# Nanobody variants modelled against the bacterial RNA-binding protein KhpA

Target, KhpA: MKELLHYIVEFLVDSPKEIQITEVKGEGTLILELAVKPDDIGKVIGREGQTVRAIRTILNAASGNTGKRVVLEILE

Starting nanobody binder, numbered sequentially: QVQLVESGGGLVQAGGSLRLSCAASGFTGSILDIHWYRQAPGKEREWVAAIFIISGAKHYADSVKGRFTISRDNAKNTVYLQMNSLKPEDTAVYYCNVDEQTDSGELFGYWGQGTQVTVSA

The two are predicted to dock like this:
């Protein structure tokens, strides 16, 4: 999951070396905590929130064989 | 049924302040993040601010950073946008937008009807 998110975000941001991703495991849930350079936040969110929703959709589809819900958080 | 109701818009002189509210109800899943967008006449809708519910992280567009503050009532699904030092270029319809996720991982986005903010010179 972490590698998939990193790969997608690399193409969205201007500063890919500033990408940091942490996995937090919970019961039935995997939380991915994403940090990017502040100037890149809008690129991850996208116009009308389309990009972040698409990322979440892909992550949850890719997790289907684990039965876990994937939650994406964008840290300060 | 999901409802997002923005309020608090109005007419204000430059340098003034307004506080917008977005009241969210009718969700059966988890609210992940709440955003404010705005659209000025003849322009594309632009992102203004976000709050991520689990972490509490807050993000702002460069054009509003230091002037606008997003906040949330922890007891309610209500989000506020405190707008200070308003400028005529802040004139727009302001929309809230909510991302919801179900327990199965399905994702839904919702928009409110908007509230007009007009800042006179």

All structures and mutational effects described here were predicted by computation rather than measured experimentally.

## 1. Alanine 57 to serine

Mutation of alanine 57 to serine in the binder's CDR2 was predicted to be neutral. Like alanine, serine lay against target Leu75 and Glu76. It added a hydrogen bond to the Glu76 backbone without evident benefit, and the starting design remained the template.

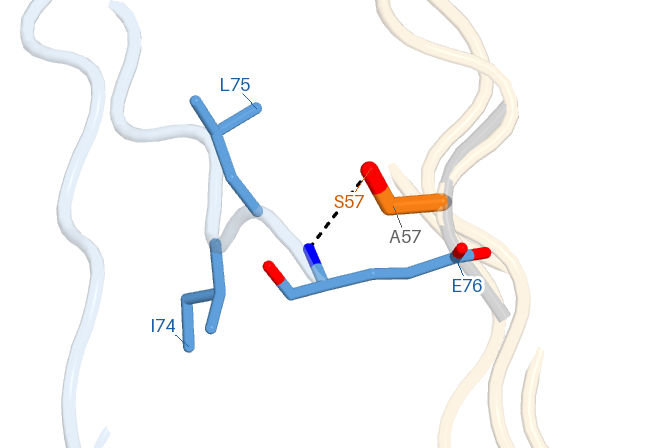
Alanine 57 to serine beside target Ile74, Leu75 and Glu76, with the old side chain gray, the new one orange and target residues blue. Dashes in these pictures mark polar contacts in a single prediction; a bond that most other predictions lack is treated as absent in the text.

## 2. Phenylalanine 108 to tyrosine

The variant changing CDR3 phenylalanine 108 to tyrosine scored level with the template and was not retained. Phenylalanine only grazed target Arg53, and tyrosine made no consistent target contact, suggesting a peripheral position.

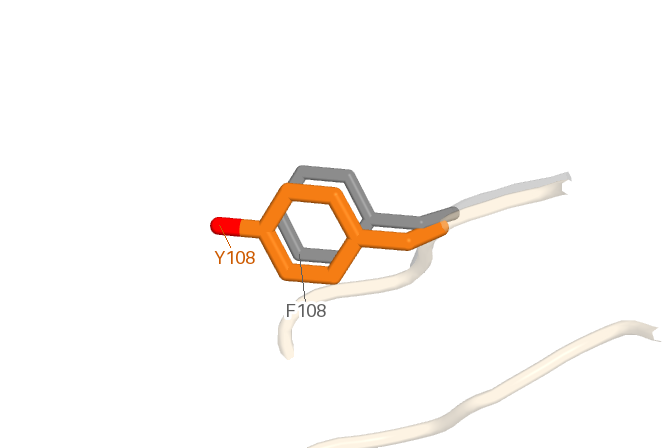
Phenylalanine 108 to tyrosine, with no target residue near enough to draw.

## 3. Glycine 109 to aspartate

Changing glycine 109 to aspartate in CDR3 strengthened the modelled interaction. Glycine had scarcely reached the target's helical Arg53, whereas aspartate rested against it and formed a salt bridge. Binder Asn97 also gained a hydrogen bond to Arg53, and binder Asp99 packed against it. The added negative charge probably suited this basic patch. This variant became the template.

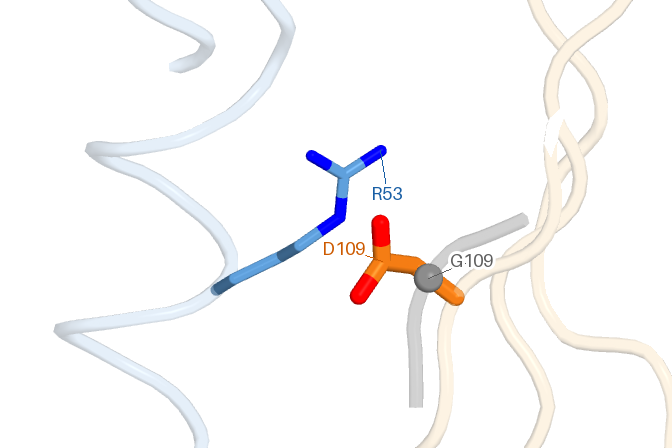
Glycine 109 to aspartate beside target Arg53.

## 4. Phenylalanine 52 to leucine

Mutation of CDR2 phenylalanine 52 to leucine was predicted to be strongly deleterious and was discarded. The ring had lain against Glu73 and Ile74 in a target strand, and with leucine the complex could not be modelled reliably. A smaller hydrophobic group may not replace that broad, flat surface.

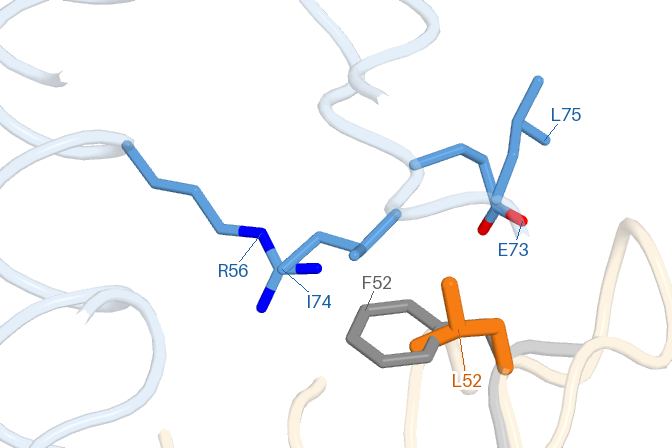
Phenylalanine 52 to leucine, laid onto the template's pose, with target Arg56, Glu73, Ile74 and Leu75.

## 5. Alanine 57 to asparagine

With binder alanine 57 changed to asparagine, the variant scored far below the template. Alanine had packed against target Leu75, while asparagine made only glancing contact with Ile74 and Leu75. Since serine had been tolerated, size was a likelier obstacle than polarity alone.

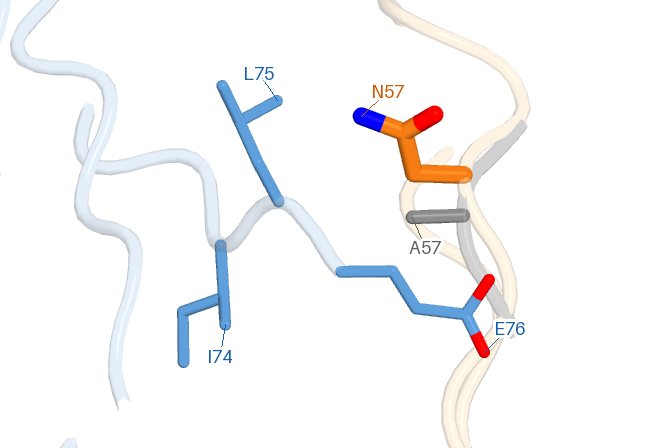
Alanine 57 to asparagine beside target Ile74, Leu75 and Glu76.

## 6. Histidine 59 to isoleucine

The modelled interaction weakened on mutation of CDR2 histidine 59 to isoleucine. Isoleucine preserved contact with target Ile41, Ile74 and Glu76 and added Leu75, but lacked histidine's hydrogen bond to the Ile74 backbone. Binder Trp47 also lost contact with target Gly42. Extra hydrophobic packing apparently did not compensate, and histidine was kept.

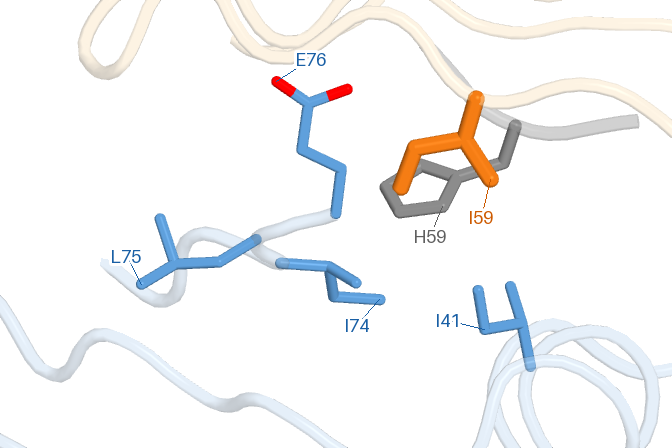
Histidine 59 to isoleucine among target Ile41, Ile74, Leu75 and Glu76.

## 7. Phenylalanine 52 to glutamate

The variant changing binder phenylalanine 52 to glutamate scored far below the template and yielded no dependable binding geometry. Removing the ring from target Glu73 and Ile74 was probably the main cost, perhaps compounded by repulsion from Glu73.

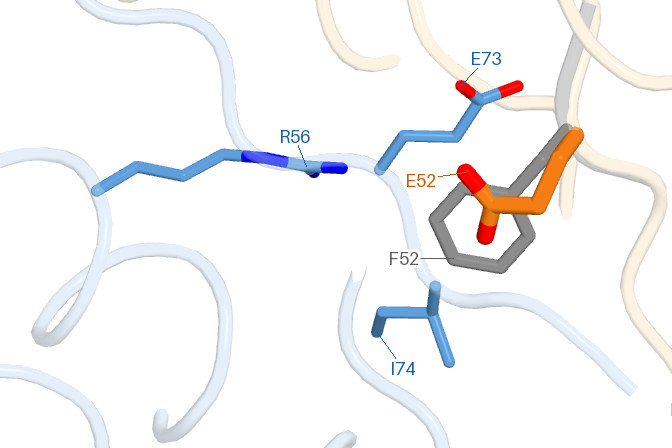
Phenylalanine 52 to glutamate near target Arg56, Glu73 and Ile74.

## 8. Serine 55 to asparagine

Mutation of serine 55 to asparagine in CDR2 was predicted to be deleterious. Serine had hydrogen-bonded to target Glu73 through both backbone and side chain. Asparagine kept the backbone bond and reached target Leu75, but lost the side-chain bond, possibly because its amide sat differently from the short hydroxyl. Serine was retained.

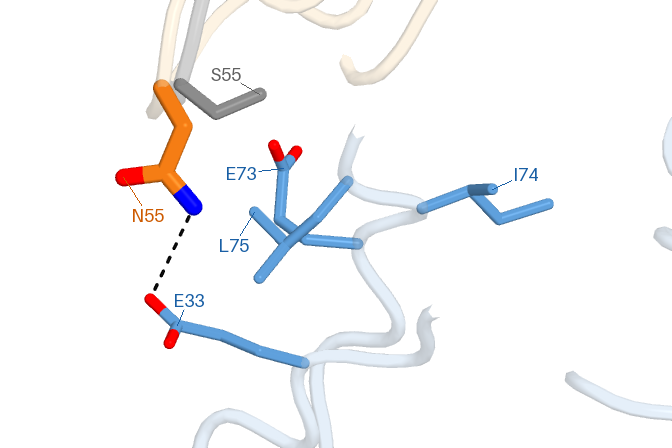
Serine 55 to asparagine near target Glu33, Glu73, Ile74 and Leu75.

## 9. Phenylalanine 52 to isoleucine

Changing binder phenylalanine 52 to isoleucine greatly weakened the modelled interaction, leaving the nanobody's placement uncertain. As with leucine, hydrophobicity alone seemed insufficient to reproduce the ring's fit against target Glu73 and Ile74.

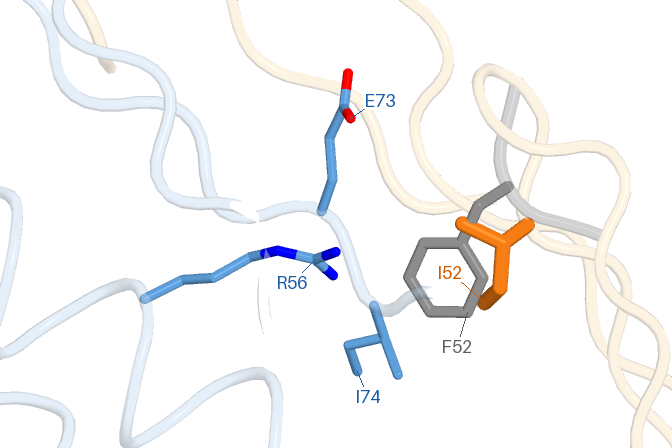
Phenylalanine 52 to isoleucine near target Arg56, Glu73 and Ile74.

## 10. Phenylalanine 52 to valine

Mutation of binder phenylalanine 52 to valine was predicted to be highly deleterious. No trustworthy complex emerged, and the still shorter side chain presumably could not cover target Glu73 and Ile74 as the ring had.

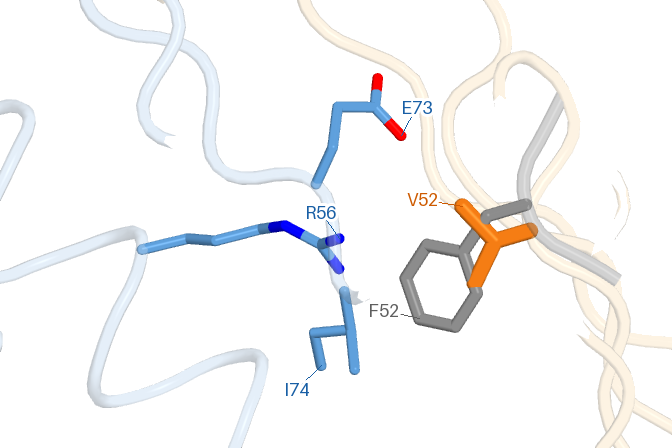
Phenylalanine 52 to valine near target Arg56, Glu73 and Ile74.

## 11. Phenylalanine 52 to arginine

With binder phenylalanine 52 changed to arginine, the variant scored far below the template, again without a reliable docking arrangement. Arginine offered length and a charge opposite to that of target Glu73, yet neither appeared to substitute for aromatic packing. Phenylalanine stayed in the template.

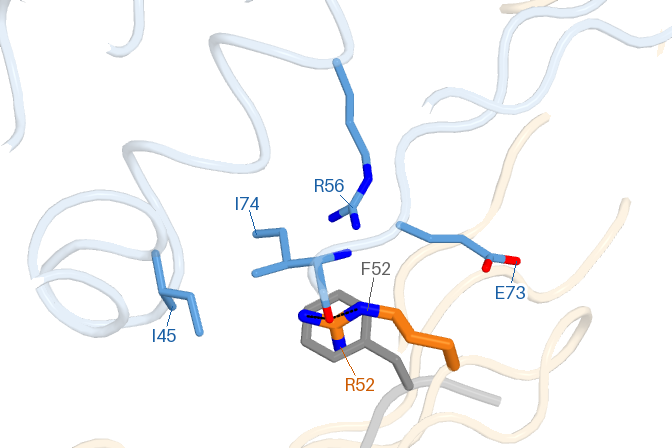
Phenylalanine 52 to arginine near target Ile45, Arg56, Glu73 and Ile74.

## 12. Serine 55 to methionine

The modelled interaction became weaker on changing binder serine 55 to methionine, and the mutation was dropped. Methionine lay against target Glu73 and Leu75 and kept the backbone hydrogen bond to Glu73 but, like asparagine, lost the side-chain bond. Its bulk may also have shifted CDR2, since binder Phe52 lost its packing against target Glu73, and binder His59 against target Ile74.

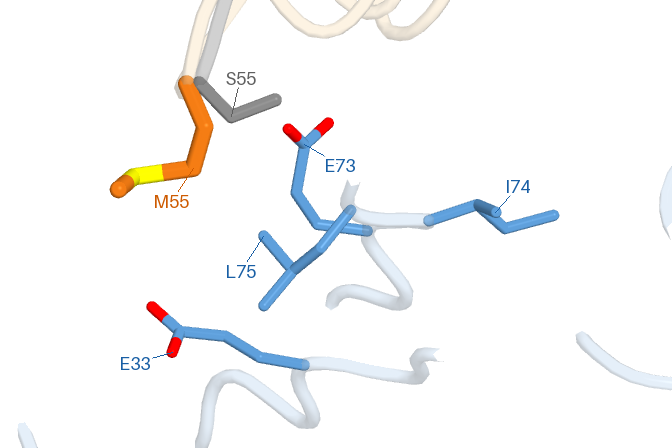
Serine 55 to methionine near target Glu33, Glu73, Ile74 and Leu75.

## 13. Leucine 107 to valine

The variant changing CDR3 leucine 107 to valine scored below the template and was set aside. Leucine had rested on Arg56 and Thr57 of a target helix, whereas valine contacted Arg53 and Arg56. Binder Ser30 gained a hydrogen bond to target Arg69, but binder Trp47 lost contact with target Ile41 and Gly42, and binder His59 lost its bond to the target's Ile74 backbone. The shorter side chain may have altered how the whole nanobody sat.

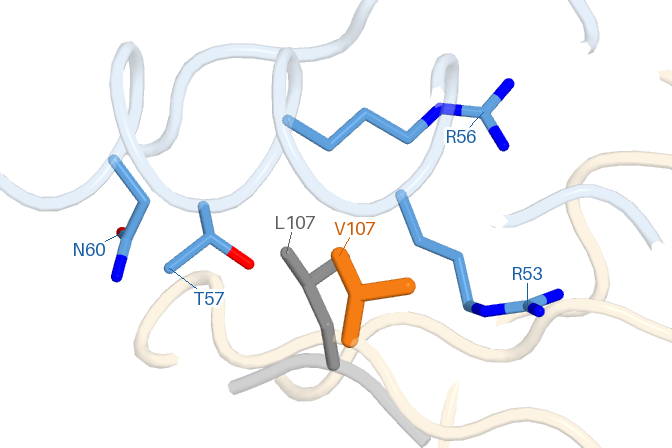
Leucine 107 to valine beside target Arg53, Arg56, Thr57 and Asn60.

## 14. Alanine 57 to serine

Mutation of binder alanine 57 to serine, now in the template carrying Asp109, was predicted to be beneficial. Serine extended alanine's contact with target Leu75 to include Glu76, and binder Ile54 gained a backbone hydrogen bond to target Glu73. CDR2 may have settled more closely along the strand, although the contacts did not explain why the same mutation had earlier been neutral. This variant became the template.

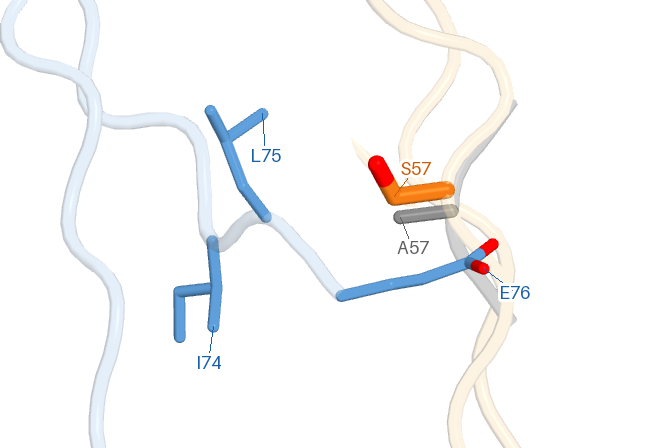
Alanine 57 to serine beside target Ile74, Leu75 and Glu76.

## 15. Isoleucine 54 to alanine

Changing CDR2 isoleucine 54 to alanine made the modelled interaction much weaker. Isoleucine had packed against target Glu73 and hydrogen-bonded to it through the backbone, while alanine retained only a marginal contact. The larger side chain, which was kept, probably helped hold the loop against the strand.

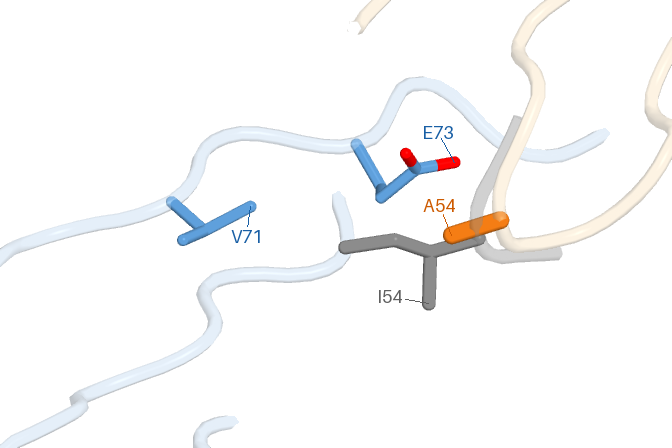
Isoleucine 54 to alanine near target Val71 and Glu73.

## 16. Aspartate 99 to asparagine

With CDR3 aspartate 99 changed to asparagine, the variant scored above the template and replaced it. Aspartate had packed against target Arg53 and formed salt bridges with Arg53 and Arg56, whereas asparagine only brushed them. Binder Asn97 also lost its hydrogen bond to Arg53. These losses did not explain the gain. Possibly, with binder Asp33 and Asp109 already pairing with these arginines, another negative charge had been unfavorable.

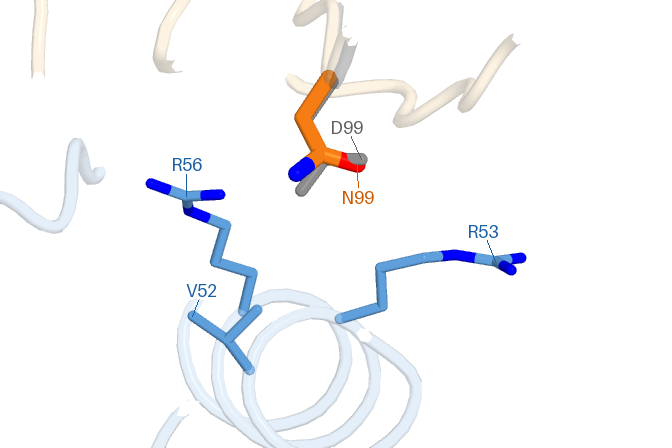
Aspartate 99 to asparagine near target Val52, Arg53 and Arg56.

## 17. Serine 30 to glycine

Mutation of CDR1 serine 30 to glycine left the modelled interaction essentially unchanged and was not carried forward. Serine's faint contact with target Arg69 disappeared, as did the hydrogen bond from binder Gln101 to target Asn60. Neither seemed critical here.

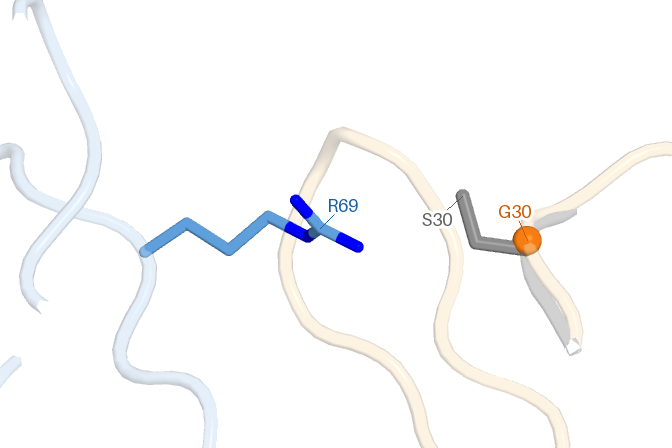
Serine 30 to glycine near target Arg69.

## 18. Aspartate 33 to tryptophan

Changing CDR1 aspartate 33 to tryptophan was predicted to be severely deleterious, and the variant was rejected. Aspartate had formed a salt bridge with target Arg56, and with tryptophan no credible complex was obtained. Lost charge, added bulk or both could have been responsible.

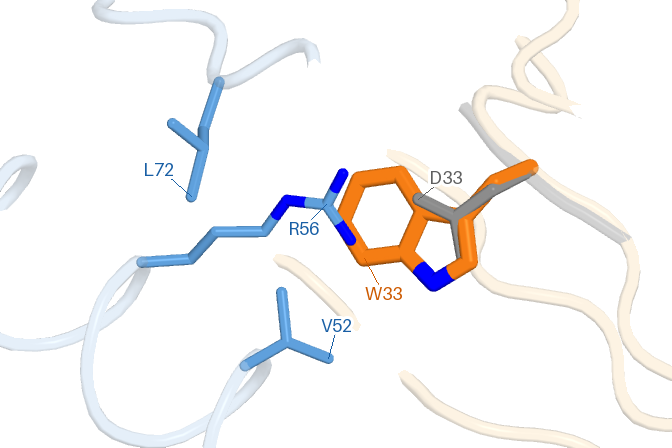
Aspartate 33 to tryptophan, laid onto the template's pose, with target Val52, Arg56 and Leu72.

## Final design and target preferences

The best design was variant 16, which combined glycine 109 to aspartate, alanine 57 to serine and aspartate 99 to asparagine. It scored far above the starting nanobody, and its interface was predicted with confidence.

Final sequence: QVQLVESGGGLVQAGGSLRLSCAASGFTGSILDIHWYRQAPGKEREWVAAIFIISGSKHYADSVKGRFTISRDNAKNTVYLQMNSLKPEDTAVYYCNVNEQTDSGELFDYWGQGTQVTVSA

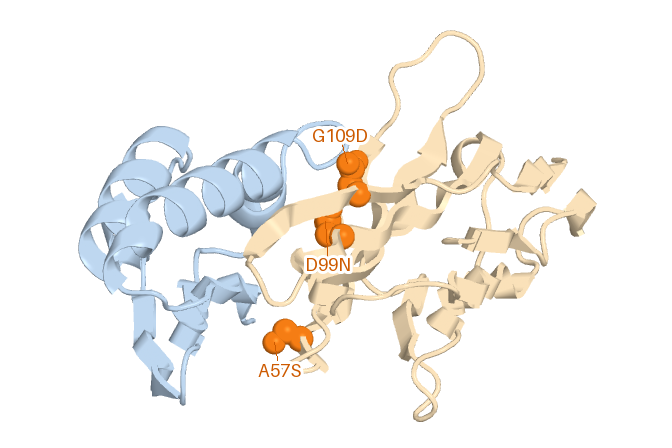
The final complex, with the target pale blue, the binder pale orange and side chains differing from the start as orange spheres.

Along the target's Glu73 to Glu76 stretch, the predictions favored a closely fitted CDR2. This comprised the ring of Phe52, the hydrophobic bulk of Ile54, the short hydroxyl of Ser55, a small residue at 57 (preferably serine) and the hydrogen-bonding His59. Non-aromatic replacements at 52, truncation at 54, larger residues at 55 or 57 and isoleucine at 59 were disfavored.

At the target's basic helix, the predictions favored selectively placed negative charges, with binder Asp33 facing Arg56 and binder Asp109 facing Arg53, but neutral asparagine at binder position 99. Leucine was preferred over valine at 107, and tryptophan at 33 was best avoided. Binder positions 30 and 108 tolerated the mutations tried.

Other modelled contacts were not tested by mutation. Binder His35 and Trp47 covered the target helix bearing Ile41 and Ile45, binder Tyr37, Glu44, Arg45 and Trp111 met the target's Arg47 to Gly49 loop, and binder Gln101 engaged target Asn60, Arg69 and Val70.